# Editing a minibinder against a Helicobacter ferritin-like protein

The starting design was a 75-residue, four-helix minibinder modelled against a ferritin-like domain-containing protein from Helicobacter.

Target: MNFFAALEKILFAEDPDQKIALFREFHEDFHYTKKYDFDHQSPIKISPLPSYHSFCQIIHPTRIRRPKDLSSTNTLAKVIHSIVHIEYSAIDLALDASYRFRNLSPQYYTDWLEVAQEEISHFLLLRSLLQDLGFDYGDFPVHQNLFDAQMATNHSLSHRMGLVHRALEANGLDANPFVAQKISQSSHAIAKKALSVLDIILRDEISHVHKGDKWWRAYKKEGEDFLSLLRDYRHFSPMSKILNKEARLQAGYTKEELLLIERDKPMEGSQY

Starting design: SDSELDEILDFDSDEFDFDDPEDIKKLKEMKKRYRKKYKKMDPDDIAYKLIKDAIRSDDFTKKTREELAWLISLQ

The two are predicted to dock like this:
């Protein structure tokens, strides 16, 4: 059975529960039965649509509402749904990283399948809280920024690792304590459970960013500079000014990199 | 449309918890400047660029930058 053919079926599954069931069987077999052949020459499929297009309304990020007060069931659900969507998108990113890039070391594939498993765990924890609030994944509009970043880097492993898995994943480290602080102001009973899940996500995301750094350094081209790479992808906002410096240092950022990211100025003359 | 940008970037709306009237004024001025400079872009893209640029600017207080970051967090 071909490893990449099995991954393709999982990656392009449009039903969340089917995707997760297929992945769990696949990942168990990958680790314990070794039944998969690695045919690195098998065809590579590109879909123009994210896997969630069939059950989510996709809109521009600026149109997604961010309630000021999260004490009502509905306002808390909107924020939890946004986090559910990010974790679901992260499942697909890890699966795509495992699927699209061929002829790499076995540890590369092990690492990204481990990330996919952890993102599934985060998704399920948060979806359960969303369901306790009386909603489900797909009930609120979403954006596709992470899918667009995926598509923009299909041509380059080092760009994918540097932009998506190091830089954009690290933006998640920055956002986590800020989102947690907003949720902590909620009087809703579910808010405390959501904070516990955000703690789990933060711990796991440090290792995900570190894996992005590891594989970017392993496969970056001679002369590829991280900051120059991020400037080429500036429209994806890979450089935050509000940094979780402690988590970024743990994930493999250097103090020099953090200073350069903080000092990078907006380019008013560009569309980005 | 120009009215669409005002709808997206209504800095006086309940969606924002700004605490510095000077920052609100600066954001409104930035909106006017961006509307003219980037008039070929869709209003949503202009708004998104403005928010991202303001978050990275030293011209705004930490509270203002955090409120803007809340708007586009989980992206």
């Amino acid at each position: 059975m071909n490893f990449f053919a099995a991954l393709e079926k999982i990656l392009f599954a449009e039903d969340p529960d089917q995707k997760i069931a297929l992945f769990r069987e696949f990942h168990e077999d990958f680790h314990y039965t070794k039944k998969y052949d690695f045919d690195h020459q098998s065809p590579i499929k590109i879909s123009p649509l994210p896997s969630y297009h069939s059950f989510c309304q996709i809109i521009h990020p600026t149109r997604i509402r961010r309630p000021k007060d999260l004490s009502s069931t509905n306002t808390l659900a909107k924020v939890i749904h946004s986090i559910v969507h990010i974790e679901y998108s992260a499942i697909d990113l890890a699966l795509d990283a495992s699927y699209r890039f061929r002829n790499l070391s076995p540890q590369y594939y092990t690492d990204w399948l481990e990330v996919a498993q952890e993102e599934i765990s985060h998704f399920l924890l948060l979806r359960s809280l969303l369901q306790d609030l009386g909603f489900d994944y797909g009930d609120f509009p979403v954006h596709q920024n992470l899918f667009d970043a995926q598509m923009a880097t299909n041509h380059s492993l080092s760009h994918r690792m540097g932009l998506v898995h190091r830089a954009l994943e690290a933006n998640g480290l920055d956002a986590n304590p800020f989102v947690a602080q907003k949720i902590s102001q909620s009087s809703h009973a579910i808010a405390k459970k959501a904070l516990s899940v955000l703690d789990i996500i933060l711990r796991d995301e440090i290792s995900h960013v570190h894996k992005g750094d590891k594989w970017w350094r392993a496969y970056k081209k001679e002369g590829e500079d991280f900051l120059s790479l991020l400037r080429d992808y500036r429209h994806f906002s890979p450089m935050s000014k509000i940094l979780n410096k402690e988590a970024r240092l743990q994930a493999g950022y250097t103090k020099e990199e953090l200073l350069l990211i903080e000092r990078d100025k907006p380019m008013e003359g560009s569309q980005y | 449309s120009d009215s669409e940008l005002d709808e997206i970037l209504d800095f006086d709306s309940d969606e924002f918890d700004f605490d510095d009237p000077e920052d609100i004024k600066k954001l409104k001025e930035m909106k006017k400047r961006y509307r003219k400079k980037y008039k070929k872009m869709d209003p949503d893209d202009i708004a998104y660029k403005l928010i991202k640029d303001a978050i990275r600017s030293d011209d705004f207080t930490k509270k203002t930058r955090e409120e803007l970051a809340w708007l586009i967090s989980l992206q």

The binder's first helix and following loop offered acidic side chains to target Arg63 and Arg65, and its second helix met target Glu268. The third ran from target His60 across to Lys241, while the fourth placed binder Trp70 among target Leu70, Val79, Phe178 and Val179.

All structures and binding effects described here were computed, not measured. Each trial was compared with the parent, the best design up to that point.

## Trial 1: Y34R

Binder Tyr34, in the second helix, rested against target Glu268. With Y34R, predicted affinity was far lower, and the parent was kept. No reliable pose emerged. Arginine might have paired with the glutamate, but apparently could not replace a ring that may also support the binder's fold.

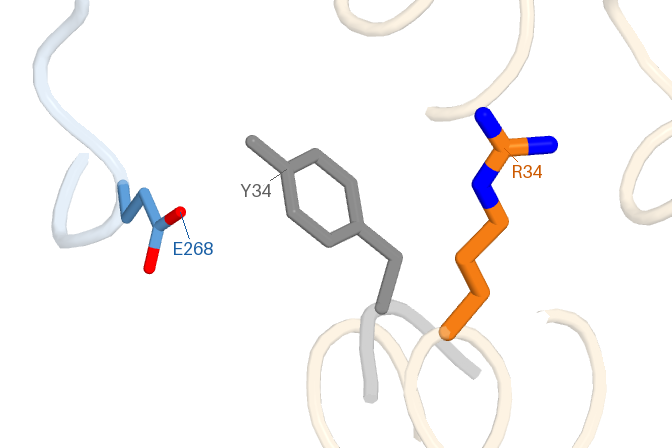
Y34R beside target Glu268, with the old side chain in gray, the new one in orange and the target in blue. The close-ups each come from a single predicted structure, whose polar contacts are dashed; a bond that most other predictions lack is treated as absent in the text.

## Trial 2: Y34L and A47E

Y34L replaced the same ring beside target Glu268, while A47E changed a third-helix alanine that grazed target Thr62. The pair was predicted to be very damaging and was dropped. The complex could not be modelled with confidence, and either losing the ring or crowding in a charge could have been responsible.

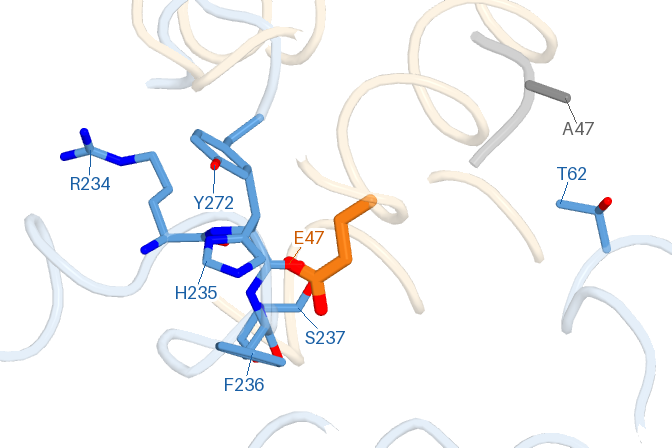
A47E with target Thr62, Arg234, His235, Phe236 and Ser237.

## Trial 3: E7Q and Y38I

Binder Glu7, in the first helix, had no lasting target contact, whereas Tyr38, in the second, hydrogen-bonded to the backbone of target Glu268. E7Q with Y38I made a much poorer predicted binder, and neither was kept. Its placement was uncertain. Isoleucine cannot supply tyrosine's hydrogen bond, though the lost charge may also have mattered.

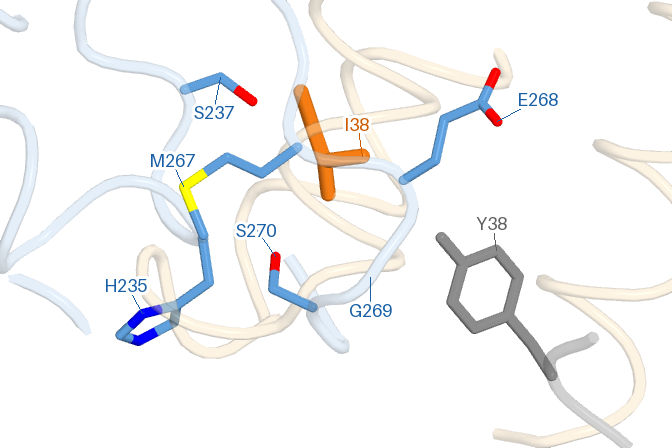
Y38I near target Met267, Glu268, Gly269 and Ser270.

## Trial 4: D44A

In the third helix, binder Asp44 lay against target His60 and Arg63, hydrogen-bonded to Thr62 and formed a salt bridge with Arg63. D44A was predicted to be helpful and entered the parent.

Alanine retained only the His60 contact. Binder Arg56 gained packing on target Pro266, while hydrogen bonds from binder Lys49, Lys52 and Trp70 disappeared. These contacts do not readily explain the gain. Alanine may suit the helix better, and it avoids the cost of stripping water from a carboxylate.

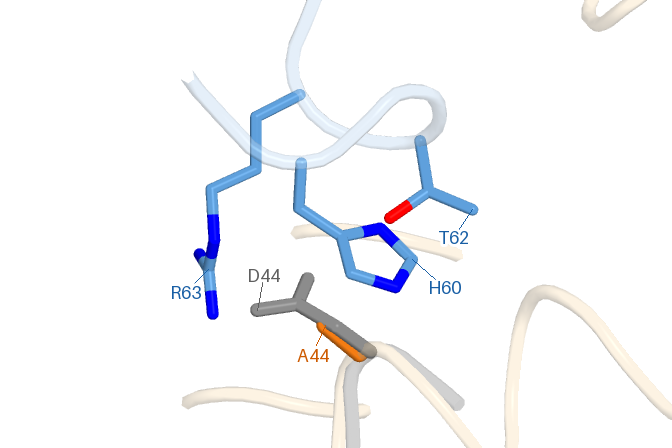
D44A with target His60, Thr62 and Arg63.

## Trial 5: E4S and L71Y

Binder Glu4, in the first helix, formed a salt bridge with target Arg63, and the backbone of fourth-helix Leu71 hydrogen-bonded to target Arg66. Together, E4S and L71Y lowered predicted affinity sharply, so the parent stood. There was no dependable pose to inspect. Serine gave up a complementary charge and tyrosine added bulk, but their effects could not be separated.

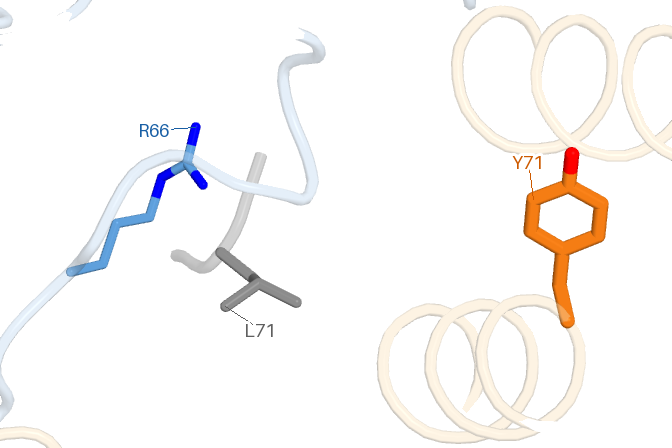
L71Y beside target Arg66.

## Trial 6: Y48V

From the third helix, binder Tyr48 lay across target His60, Pro61 and Thr62 and hydrogen-bonded to Asn145. Y48V was predicted to be very harmful and was discarded. Valine only brushed His60 and Thr62, and binder Asp45 lost its hydrogen bond to target His60. This patch probably needs tyrosine's reach, with a broad ring for packing and a hydroxyl at the tip.

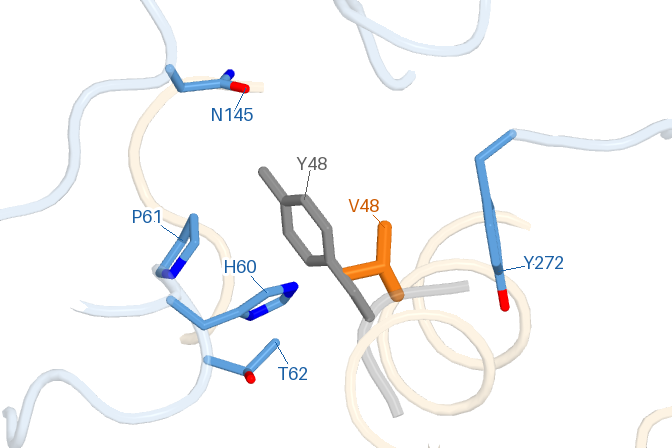
Y48V with target His60, Pro61, Thr62 and Asn145.

## Trial 7: D45L and I72E

Binder Asp45, in the third helix, hydrogen-bonded to target His60, while Ile72, in the fourth, made no consistent target contact. The variant carrying D45L and I72E was a far poorer predicted binder and was set aside. Its pose was unreliable. Removing a hydrogen-bond partner and putting a charge at a hydrophobic position were both plausible causes.

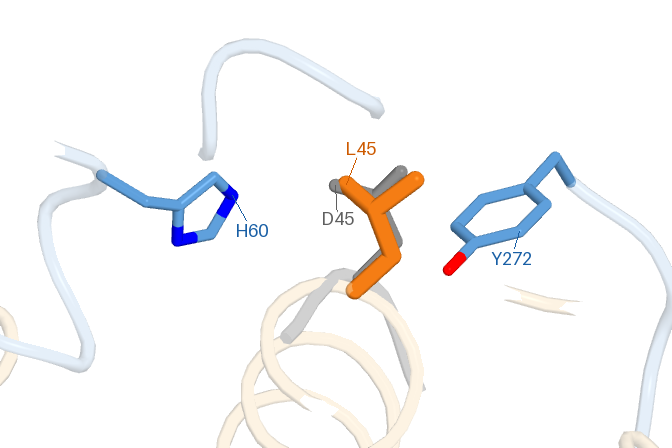
D45L near target His60 and Tyr272.

## Trial 8: M41Q

Binder Met41, in the loop between the second and third helices, only skimmed target Gln271. Predicted affinity fell steeply with M41Q, which was not retained. The model gave no trustworthy pose, and so marginal a contact does not explain the loss. Methionine may instead help hold the binder's own helices together.

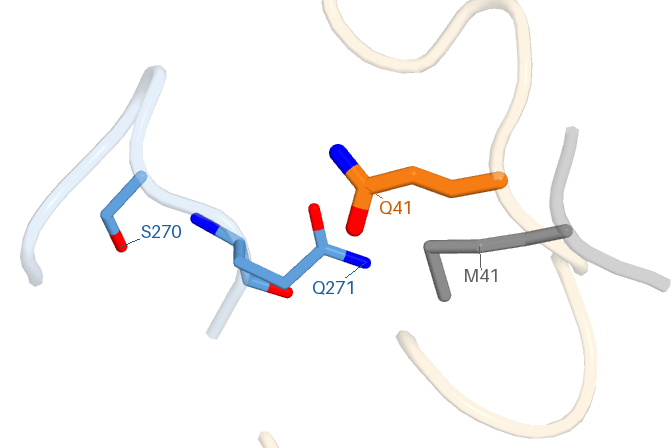
M41Q near target Ser270 and Gln271.

## Trial 9: K52Q and Q75L

Binder Lys52, in the third helix, hydrogen-bonded to the backbone of target His235. The binder's terminal Gln75 leaned on target His143 and hydrogen-bonded to Asn145. K52Q with Q75L was predicted to be advantageous, and both were carried forward.

Gln52 packed against target His235 and hydrogen-bonded to Ser237 and the backbones of Arg234 and His235. Leu75 settled against target Ala175 and Phe178, its backbone bonding to Arg66. A neutral amide may fit better near an arginine, and leucine suits a nonpolar patch, but neither edit was tested alone.

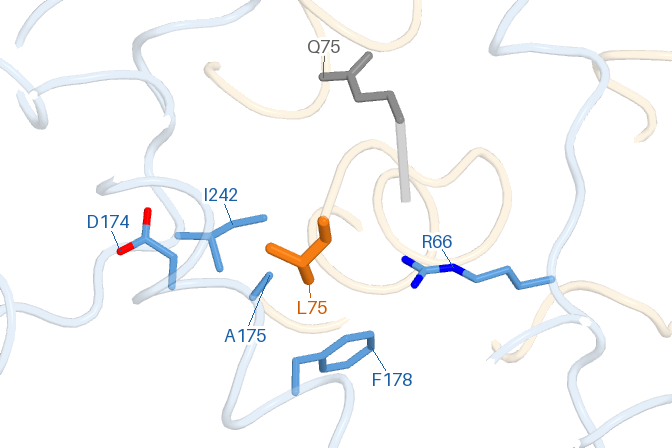
Q75L with target Arg66, Asp174, Ala175, Phe178 and Ile242.

## Trial 10: D45E and Y48A

D45E lengthened the binder acid that bonded to target His60, and Y48A removed the ring spanning target His60 to Thr62 and bonding to Asn145. Predicted affinity was lower, leaving the parent unchanged. Glu45 preserved the His60 hydrogen bond, but Ala48 hardly reached His60 and Thr62. Given Y48V, the missing tyrosine was the likelier cause, although the contacts did not explain why this loss was milder.

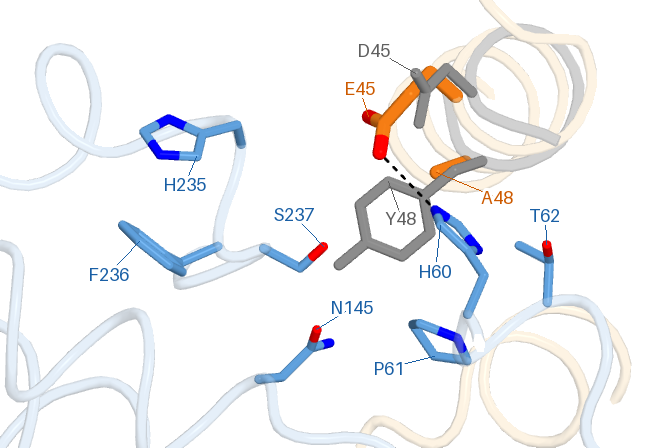
D45E and Y48A with target His60, Pro61, Thr62 and Asn145.

## Trial 11: I72F

In the current parent, binder Ile72 touched target Thr62. I72F gave a better predicted binder and became the new parent. Phenylalanine covered both Thr62 and target Arg65. Binder Ile8 gained packing against target Thr62 and Arg63, and binder Glu7 formed a salt bridge with Arg63, although some contacts elsewhere lapsed. The larger ring probably filled space along this stretch and helped seat the first helix.

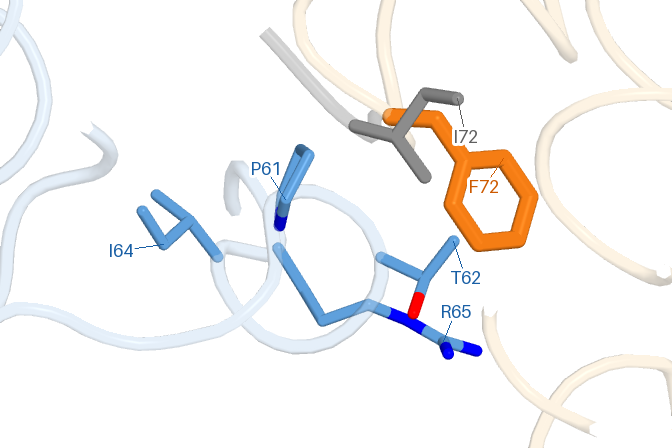
I72F with target Pro61, Thr62, Ile64 and Arg65.

## Trial 12: R33H

Binder Arg33, in the second helix, formed a salt bridge with target Glu268. R33H was predicted to be harmless but brought no clear gain, so it was not adopted. Histidine packed against and hydrogen-bonded to target Tyr272, while binder Lys37 took up a salt bridge with Glu268. The new contacts may have compensated, or the original bridge may have contributed little.

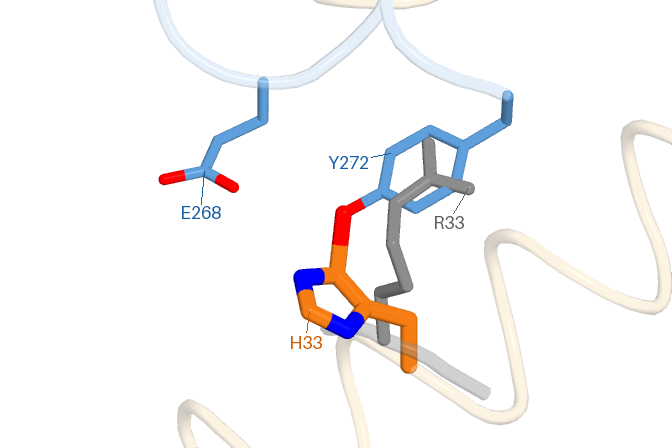
R33H with target Glu268 and Tyr272.

## Trial 13: E15Q

In the loop after the first helix, binder Glu15 formed a salt bridge with target Arg65. E15Q was predicted to be severely damaging and was rejected. Glutamine still lay against Arg65, but without the charge pairing. Binder Glu7 also lost its bridge to target Arg63, and binder Ala69 lost contact with target Arg66 and Phe178. Because the side chains are so similar in shape, negative charge was probably what this basic loop required.

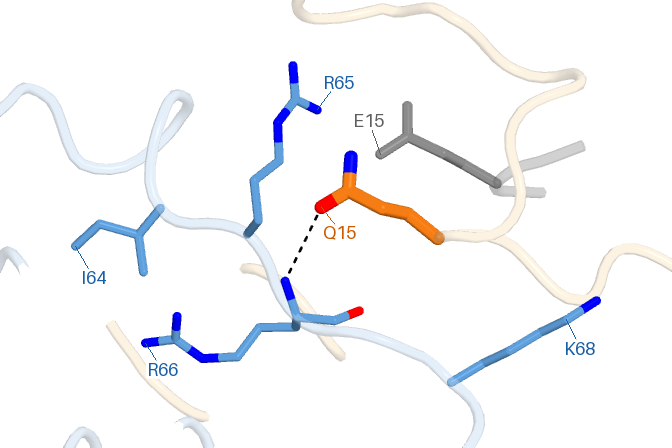
E15Q with target Ile64, Arg65, Arg66 and Lys68.

## Trial 14: F16Y

The neighboring binder residue, Phe16, made only glancing contact with target Lys68. F16Y left predicted affinity essentially unchanged, and the parent was retained. Tyrosine just grazed target Arg65 and Lys68. Binder Asp17 gained a salt bridge with Lys68, while binder Ala69 lost its packing on target Phe178. The added hydroxyl seemed to find little to do at the interface's edge.

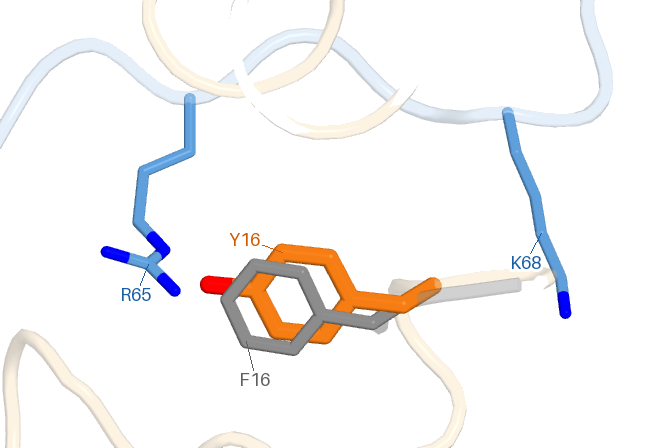
F16Y near target Arg65 and Lys68.

## Trial 15: S73H and L75A

In the binder's tail, Ser73 lightly touched target Ile64 and Arg66. Leu75 packed against target Asp174, Ala175, Phe178 and Ile242, with a backbone hydrogen bond to Arg66. S73H with L75A was predicted to be harmful and went no further. His73 packed on and hydrogen-bonded to Arg66, but Ala75 kept only Phe178. Lost hydrophobic packing was a likely cause, though the histidine may have contributed.

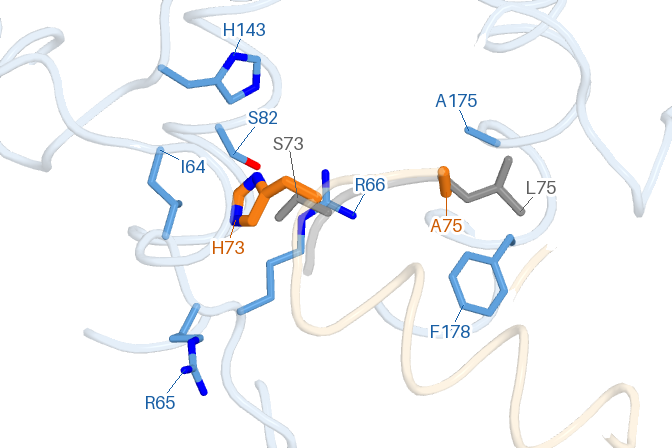
S73H and L75A with target Ile64, Arg66, Ala175 and Phe178.

## Trial 16: R33N

R33N again replaced the binder arginine paired with target Glu268. It was predicted to be tolerated, with no clear benefit, and the parent stayed. Asparagine found no persistent target partner. Taken with R33H, this suggested that the salt bridge was dispensable, perhaps because water competes well for charges at the periphery.

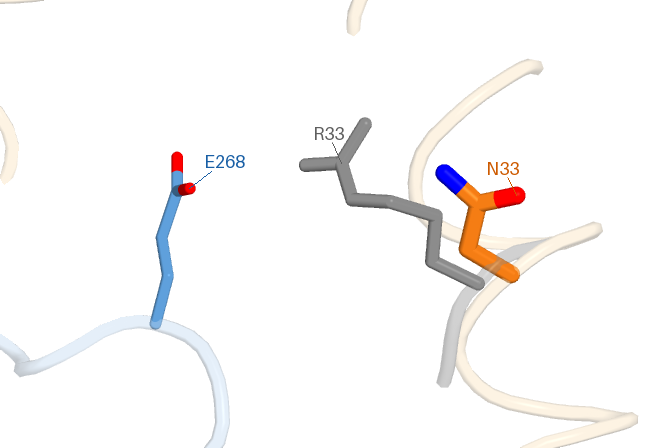
R33N near target Glu268.

## The final design

The best design came from trial 11 and carried D44A, K52Q, I72F and Q75L. It was a far better predicted binder than the start, with a confidently modelled interface.

Final design: SDSELDEILDFDSDEFDFDDPEDIKKLKEMKKRYRKKYKKMDPADIAYKLIQDAIRSDDFTKKTREELAWLFSLL

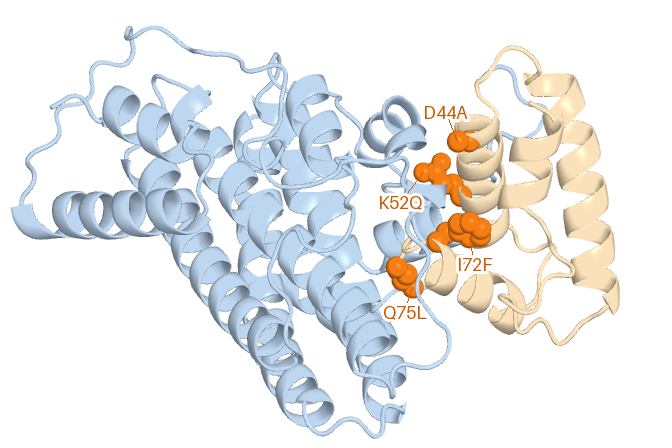
The final complex, with the target in pale blue, the binder in pale orange and side chains that differ from the start as orange spheres.

## What this target wants from a binder

The predictions favor close packing and complementary charge along the target's stretch from His60 to Arg66. On the binder, that means tyrosine at 48, phenylalanine at 72, an acid at 15 facing target Arg65, and alanine over aspartate at 44.

They also favor glutamine at binder position 52, beside target His235, together with leucine at 75, against target Ala175 and Phe178, although these were introduced only as a pair. Binder Trp70 filled a largely hydrophobic site and Arg56 paired with target Asp264, but neither was edited.

The predictions argue against shrinking binder Tyr48, neutralizing Glu15, putting arginine at 34 or putting glutamine at 41. Combined edits also suggest caution at binder Glu4, Tyr38, Asp45 and Leu71. Binder position 33 accepted histidine or asparagine, and 16 accepted either aromatic ring. Salt bridges need judging individually: the one to target Arg65 appeared critical, while those from binder positions 33 and 44 could be given up.